# Substitutions in an antibody Fv against a bacterial EthD domain-containing protein

Target, a bacterial EthD domain-containing protein: MVKMTITFKRQEGMSIEAFKAYRRDVHAPLLFAIPEAKLIRRFVVSFPVDAPNWPEPSYDALVEAWFDTAEDMDALFFSENFRTKVDPDHVNFIDLSSVRRMIAEETVVVP

Starting Fv, with heavy and light chains each numbered sequentially: VH: QVQLVQSGAEVKKPGSSVKVSCKASGGTSKFYFIHWVRQAPGQGLEWIGRILAVFGFINYNQKFKGRATITADKSTSTAYMELSSLRSEDTAVYYCARIDLFSPRSFEYWGQGTLVTVSS VL: QIQLTQSPSSLSASVGDRVTITCSASSSVGSVYWYQQKPGKAPKAWIYYASNLYSGVPSRFSGSGSGTDYTLTISSLQPEDFATYYCQQLYSLPFTFGGGTKVEIK

Predicted complex (target, then binder):
Amino acid sequence: MVKMTITFKRQEGMSIEAFKAYRRDVHAPLLFAIPEAKLIRRFVVSFPVDAPNWPEPSYDALVEAWFDTAEDMDALFFSENFRTKVDPDHVNFIDLSSVRRMIAEETVVVP
Amino acid sequence: QVQLVQSGAEVKKPGSSVKVSCKASGGTSKFYFIHWVRQAPGQGLEWIGRILAVFGFINYNQKFKGRATITADKSTSTAYMELSSLRSEDTAVYYCARIDLFSPRSFEYWGQGTLVTVSS
Amino acid sequence: QIQLTQSPSSLSASVGDRVTITCSASSSVGSVYWYQQKPGKAPKAWIYYASNLYSGVPSRFSGSGSGTDYTLTISSLQPEDFATYYCQQLYSLPFTFGGGTKVEIK
């Protein structure tokens, strides 16, 4: 089991509400329409909440995607379908210079 | 089929404003950007900005920020680009172009162009 | 902003010639898009995502490249291919076009 973790800021000129709606209504359908998306075991998107006693968040979204193996993860992200049908949409709602990735394994500390 | 029809040619004085319209017809999707691009006589293409009307989302080329205003009327499927403080260097053909979000990604549909001439 | 440099700016070639147009980006882009423009007309979408032909584009056209360097190739130039060709990046705002390559038939 491996997890792809991605953080990013929204594209300039986009409200947080438009950003959430775009990801839900445009990007998610593009991603989950390709056959390789069946390799994703779990997919979670987290958005900042109002937390006035904490610093402003350094990114606008956290994406987490789980795969059975690193080979399955690569088969999605390096696929021709992802490269041509999904990846070109990222500039429409993501500031691409802000993207940070970590491929991780999880250790459960407290269940 | 998607068609983009623009407003007619305009002659303007320096310092005035122009507002070009772009009416979209055909197609079934509301998920598209209208982009604005200009071409000065004998020159290449220059991107002005874009609007995604369904989300109220607008971007400008920084070169035109403060002078260009892009809007849309969803009820008439019409986008507008207004350029203020016109100069002779703004003489160009102004195009609208459409990118659909669920199809191949480039300027697939173009309006016929609107010639804007800025002269005293 | 990302600058796109097209080379050559113009060329003359004979019918049947192989023609190659280059597009070089000032920094890495995910892909480029190509447009054909004839005099007095709006540009037409020609190639998307570097190598994919739009419907109706003749198979003598091809595109390739990655990162900063892209090409458009016409394998056997035809009289109807007389036009100006533009590359474009849609990777980073502001979106930018190459300066164009004018193709003339001898």

All structures and effects on binding described here are computed predictions, not measurements.

## Heavy R50Y and light Y49G

The starting Fv is the first baseline. Heavy R50 in CDR-H2, which hydrogen-bonds to target N92, becomes tyrosine, and light Y49 in CDR-L2, which lies against target R83, T84 and P88, becomes glycine. Following these substitutions, the target is predicted to be bound far less well than by the baseline.

The variant cannot be placed reliably on the target, so its contacts are unknown. Losing either the arginine's hydrogen bond or the light-chain ring could account for the drop.

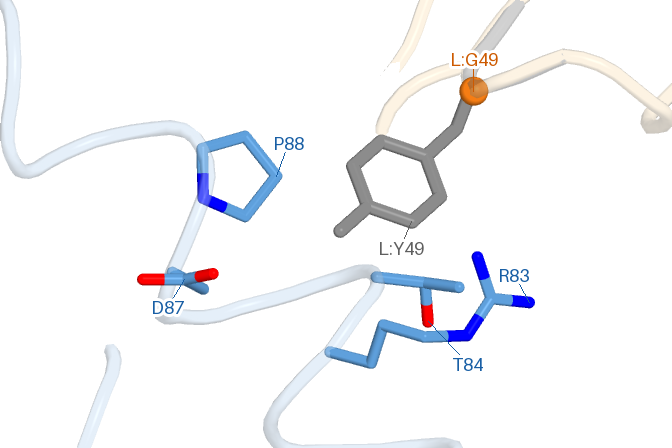
Light Y49G, laid onto the earlier design's pose, with the old residue in gray, the new one in orange and target R83, T84, D87 and P88 in blue. The close-ups each come from a single predicted structure, whose polar contacts are dashed; the text goes by what most predictions agree on, which may be fewer bonds.

## Heavy L101I and light Y91M

Heavy L101 in CDR-H3 sits against target Y22 and V26, and light Y91 in CDR-L3 meets target L96. With isoleucine and methionine in their places, predicted binding falls below the baseline.

The modelled complex is uncertain. Isoleucine branches closer to the backbone than leucine, and methionine lacks a flat ring, so either could spoil the fit despite being hydrophobic.

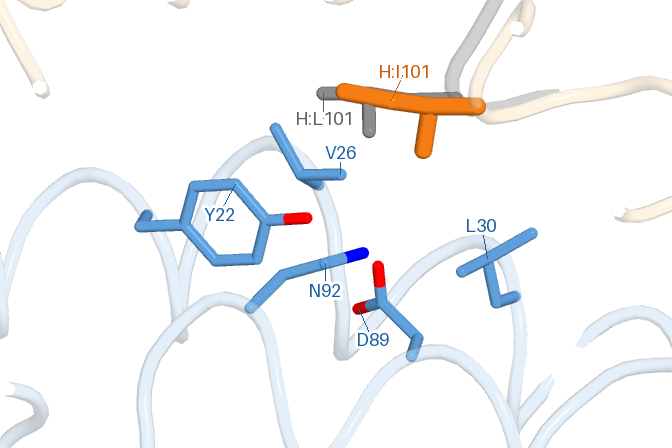
Heavy L101I with target Y22, V26, L30, D89 and N92.

## Heavy R50T

Here heavy R50, the hydrogen-bond partner of target N92, changes alone, to threonine. The variant is predicted to be strongly affinity-lowering.

No dependable pose emerges, but this time the loss belongs to one position. Threonine is probably too short to reach target N92, and neither it nor tyrosine reproduces arginine's flexible reach and charged tip.

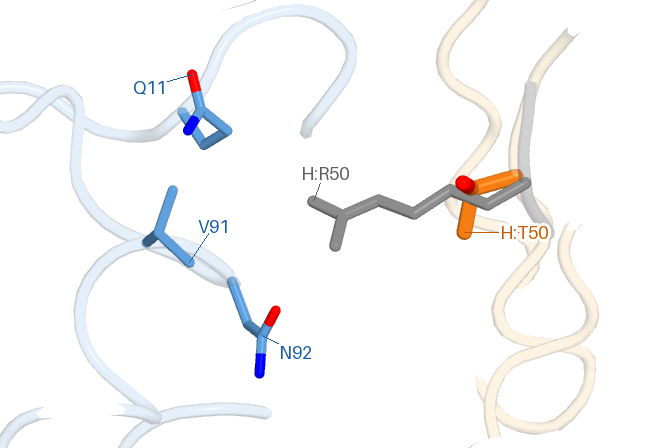
Heavy R50T, laid onto the earlier design's pose, with target Q11, V91 and N92.

## Heavy L101W and light L93S

Tryptophan replaces heavy L101 beside target Y22 and V26, while serine replaces light L93, which rests against target Q11 and E12. The calculation predicts much weaker binding than for the baseline.

The new contacts are unresolved. The indole may be too large for the space leucine fills, or serine may leave too little surface against the target loop.

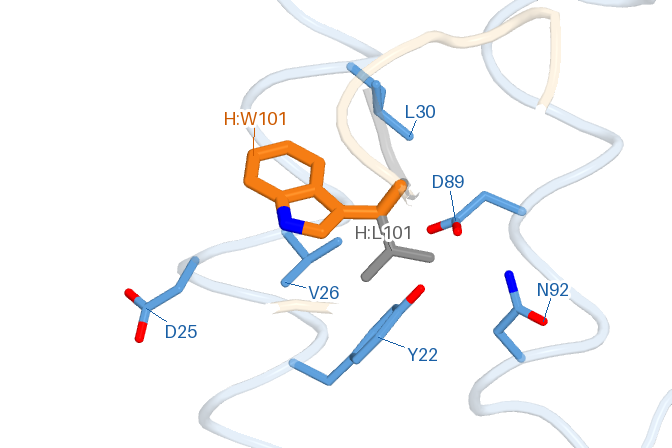
Heavy L101W with target Y22, D25, V26, L30, D89 and N92.

## Heavy F31D

Heavy F31 in CDR-H1 covers target V26, and this variant makes it aspartate. Versus the baseline, it is expected to bind far worse.

There is no trustworthy structure to inspect. Plausibly, a carboxylate is a poor partner for valine and is also repelled by the neighbouring target D25.

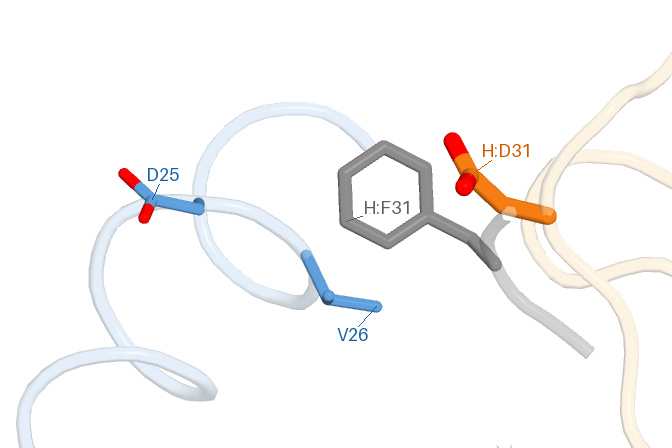
Heavy F31D with target D25 and V26.

## Heavy F102Y

Heavy F102 in CDR-H3 contacts target V26 and L30, and tyrosine adds just a hydroxyl to its ring. By prediction, this is probably a far worse binder than the baseline.

The ring's new position is uncertain. Against these aliphatic side chains, the hydroxyl may lack room or shed its water without finding a hydrogen-bond partner.

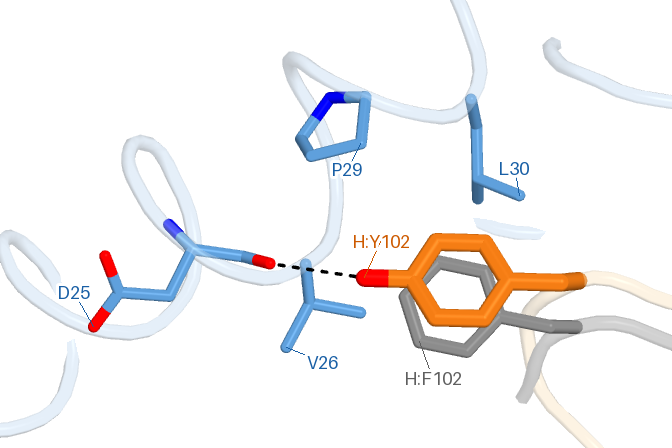
Heavy F102Y with target D25, V26, P29 and L30.

## Heavy N59P

Heavy N59 in CDR-H2 hydrogen-bonds to the backbone of target E12. Once it becomes proline, the target is expected to be held far more weakly than by the baseline.

The variant has no well-defined binding mode. Proline cannot donate that hydrogen bond, and its ring may also distort the local backbone.

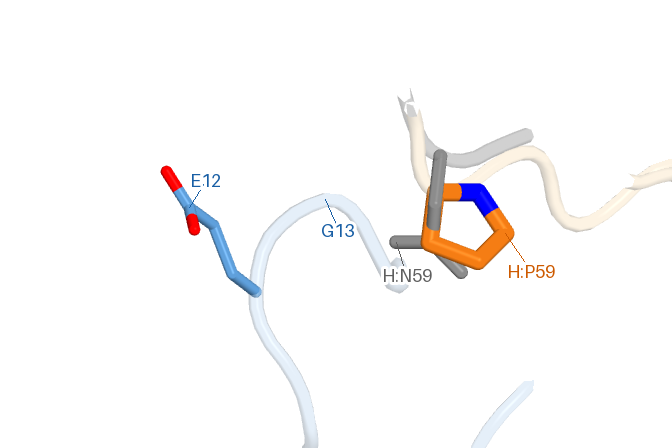
Heavy N59P with target E12 and G13.

## Heavy F33Y and heavy F57M

Heavy F33, against target N92, becomes tyrosine, and heavy F57, spanning target Q11, G13 and M14, becomes methionine. Predicted binding places the pair far below the baseline, which is still the starting Fv.

The geometry is too uncertain to assign a cause. The added hydroxyl might crowd target N92, or methionine might sit poorly against the loop.

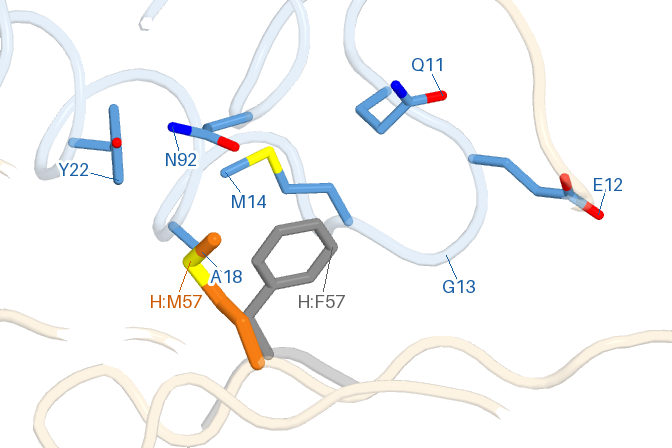
Heavy F57M with nearby target residues, including Q11, E12, G13 and M14.

## Light S31F

Light S31 in CDR-L1 has no consistent contact with the target and is replaced by phenylalanine. The variant is predicted to be affinity-enhancing and becomes the baseline.

The new ring lies against target R83 and T84, and elsewhere heavy R50 gains a hydrogen bond to the backbone of target V91. The likely benefit is that a larger side chain reaches helix surface that serine could not cover.

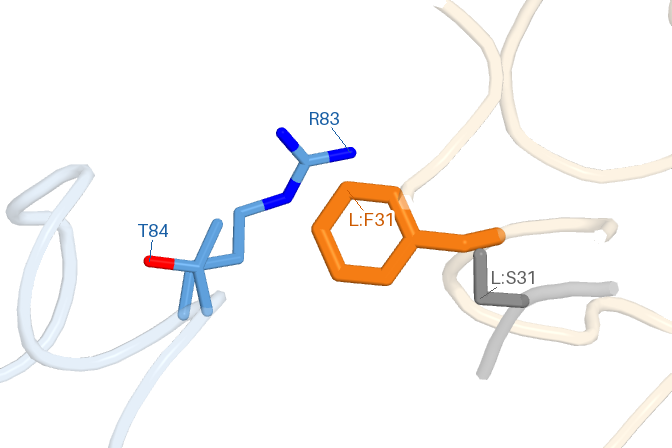
Light S31F with target R83 and T84.

## Light F95W

With light S31F retained, light F95 in CDR-L3, which contacts target V91, is enlarged to tryptophan. The calculation predicts that this greatly weakens binding.

No reliable arrangement of the complex is found. The space beside target V91 may accept a single ring but not a fused pair.

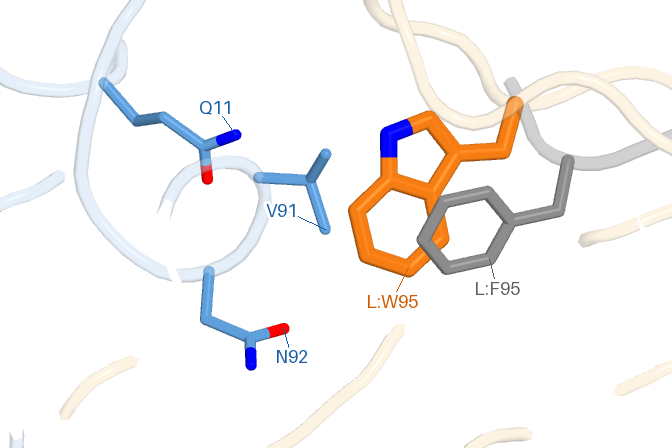
Light F95W with target Q11, V91 and N92.

## Heavy F31Y and heavy F55Q

Heavy F31, over target V26, becomes tyrosine, and heavy F55 in CDR-H2, against target A21, Y22 and V26, becomes glutamine. Relative to the baseline, modelled binding is far worse.

The resulting contacts cannot be read with confidence. Both substitutions add polarity against a largely nonpolar helix face, and either or both may be responsible.

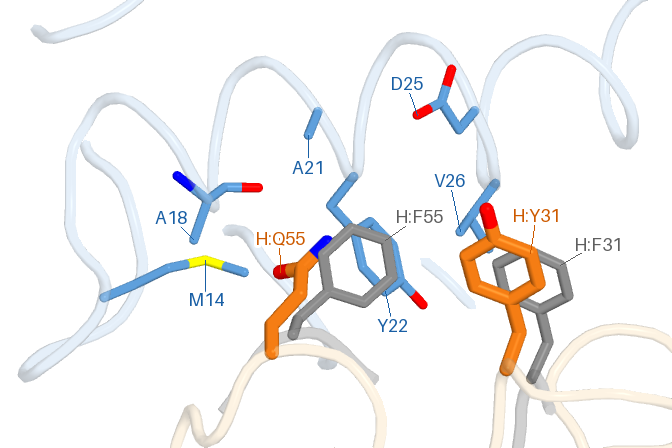
Heavy F55Q and heavy F31Y with target M14, A18, A21, Y22, D25 and V26.

## Light F95S

Light F95, the partner of target V91, now shrinks to serine. The prediction marks this as probably a much poorer binder than the baseline.

Again the pose is undetermined. Serine presumably leaves the valine uncovered, which together with the tryptophan result suggests that this position needs a closely matched size.

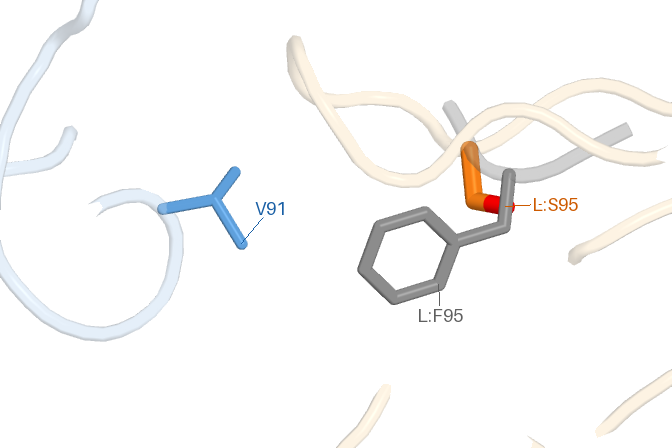
Light F95S with target V91.

## Light N52T

Light N52 in CDR-L2 makes no persistent target contact. After its substitution by threonine, the target is predicted to be bound better than by the baseline, so light N52T is carried forward with light S31F.

Threonine makes no lasting contact either, and the interface contacts do not explain the gain. An indirect effect on the conformation of CDR-L2 is possible.

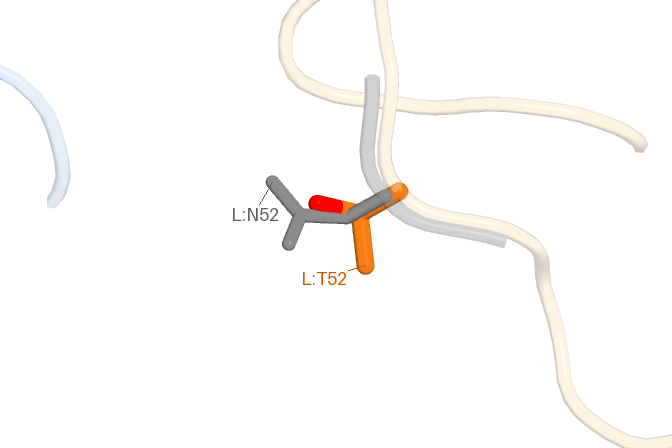
Light N52T, with no target residue close enough to be drawn.

## Light F95Y

This variant adds a hydroxyl to light F95, beside target V91. Its computed binding ranks far below the baseline.

The tyrosine still contacts target V91, so keeping that contact is not enough. The hydroxyl may be crowded or costly to bury. Taken with tryptophan and serine, this points to a site that prefers both the size and the nonpolar character of phenylalanine.

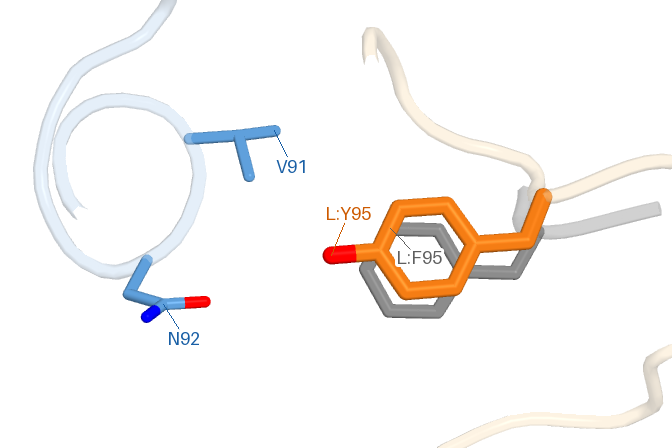
Light F95Y with target V91 and N92.

## Light Y91F and light S92D

Light Y91, against target L96, loses its hydroxyl, and light S92, which only grazes target V91, becomes aspartate. The variant is predicted to be affinity-lowering, and the baseline stands.

Light F91 merely brushes target V91 and L96, while light D92 now lies against target L96. The backbone of light G30 also gains a hydrogen bond to target R83. Trading an aromatic ring for a carboxylate beside leucine may outweigh that gain, although the two substitutions cannot be separated.

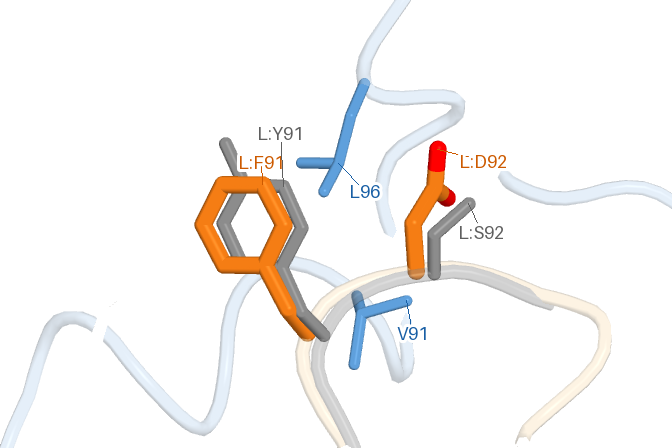
Light Y91F and light S92D with target V91 and L96.

## Heavy F57A and heavy I99Q

Heavy F57, across target Q11, G13 and M14, is cut back to alanine, and heavy I99 in CDR-H3, which has no stable target contact, becomes glutamine. The calculation predicts much stronger binding, and both substitutions join the baseline.

Heavy A57 keeps the contact with target M14, and the backbone of heavy I58 now hydrogen-bonds to that of target G13. Heavy F31 picks up target D25 and heavy F102 picks up target P29, while heavy F55 loses target V26.

Removing the ring may let the two backbones approach, which the longer methionine tried earlier might not allow. But that variant also carried a second substitution, and here heavy Q99 could be reshaping CDR-H3, so the credit belongs to the pair.

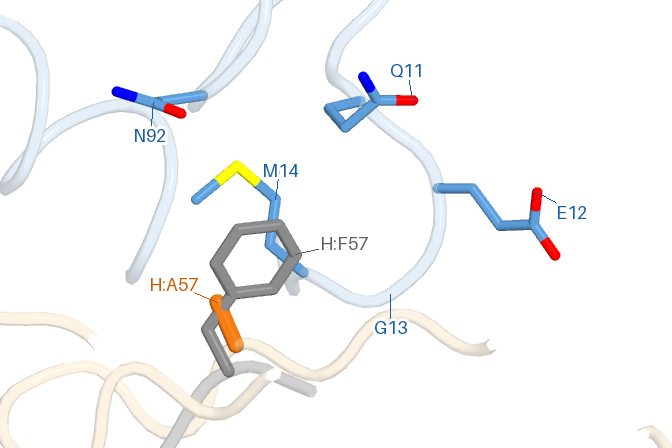
Heavy F57A with target Q11, E12, G13, M14 and N92.

## Light S31F, light N52T, heavy F57A and heavy I99Q together

The best design carries these four substitutions. It is predicted to bind far better than the starting Fv, and its interface is modelled with confidence.

Final sequence: VH: QVQLVQSGAEVKKPGSSVKVSCKASGGTSKFYFIHWVRQAPGQGLEWIGRILAVFGAINYNQKFKGRATITADKSTSTAYMELSSLRSEDTAVYYCARQDLFSPRSFEYWGQGTLVTVSS VL: QIQLTQSPSSLSASVGDRVTITCSASSSVGFVYWYQQKPGKAPKAWIYYASTLYSGVPSRFSGSGSGTDYTLTISSLQPEDFATYYCQQLYSLPFTFGGGTKVEIK

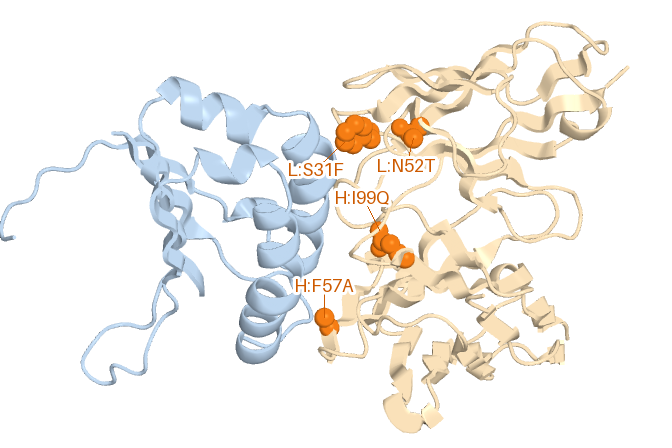
The whole final complex, with the target in pale blue, the binder in pale orange and the side chains that differ from the start as orange spheres.

## What this target wants from a binder

The predictions favor closely fitted hydrophobic side chains along the target's helical surface from A18 to L30, supplied by heavy F31, L52, F55, L101 and F102. Around target V91 and N92, they favor phenylalanine at light 95 and the long hydrogen-bond donor heavy R50, with heavy F33 alongside.

At the target loop from Q11 to M14, the favored design hydrogen-bonds to the target backbone through heavy N59 and the main chain of heavy I58, while light L93 covers target Q11. A small residue at heavy 57 suits this arrangement, at least when paired with heavy Q99.

Target R83 and T84 offer room for an aromatic ring at light 31. In the final model, light Y49 and the backbone of light G30 add hydrogen bonds there, and heavy R105 forms a salt bridge with target D89. Threonine at light 52 is also favored, for reasons the contacts do not reveal.

The predictions argue against aspartate at heavy 31, proline at heavy 59, shortening heavy R50 and resizing light F95. Tyrosine is not a safe stand-in for phenylalanine either: at heavy 102 and light 95, one added hydroxyl is enough to lower predicted binding sharply.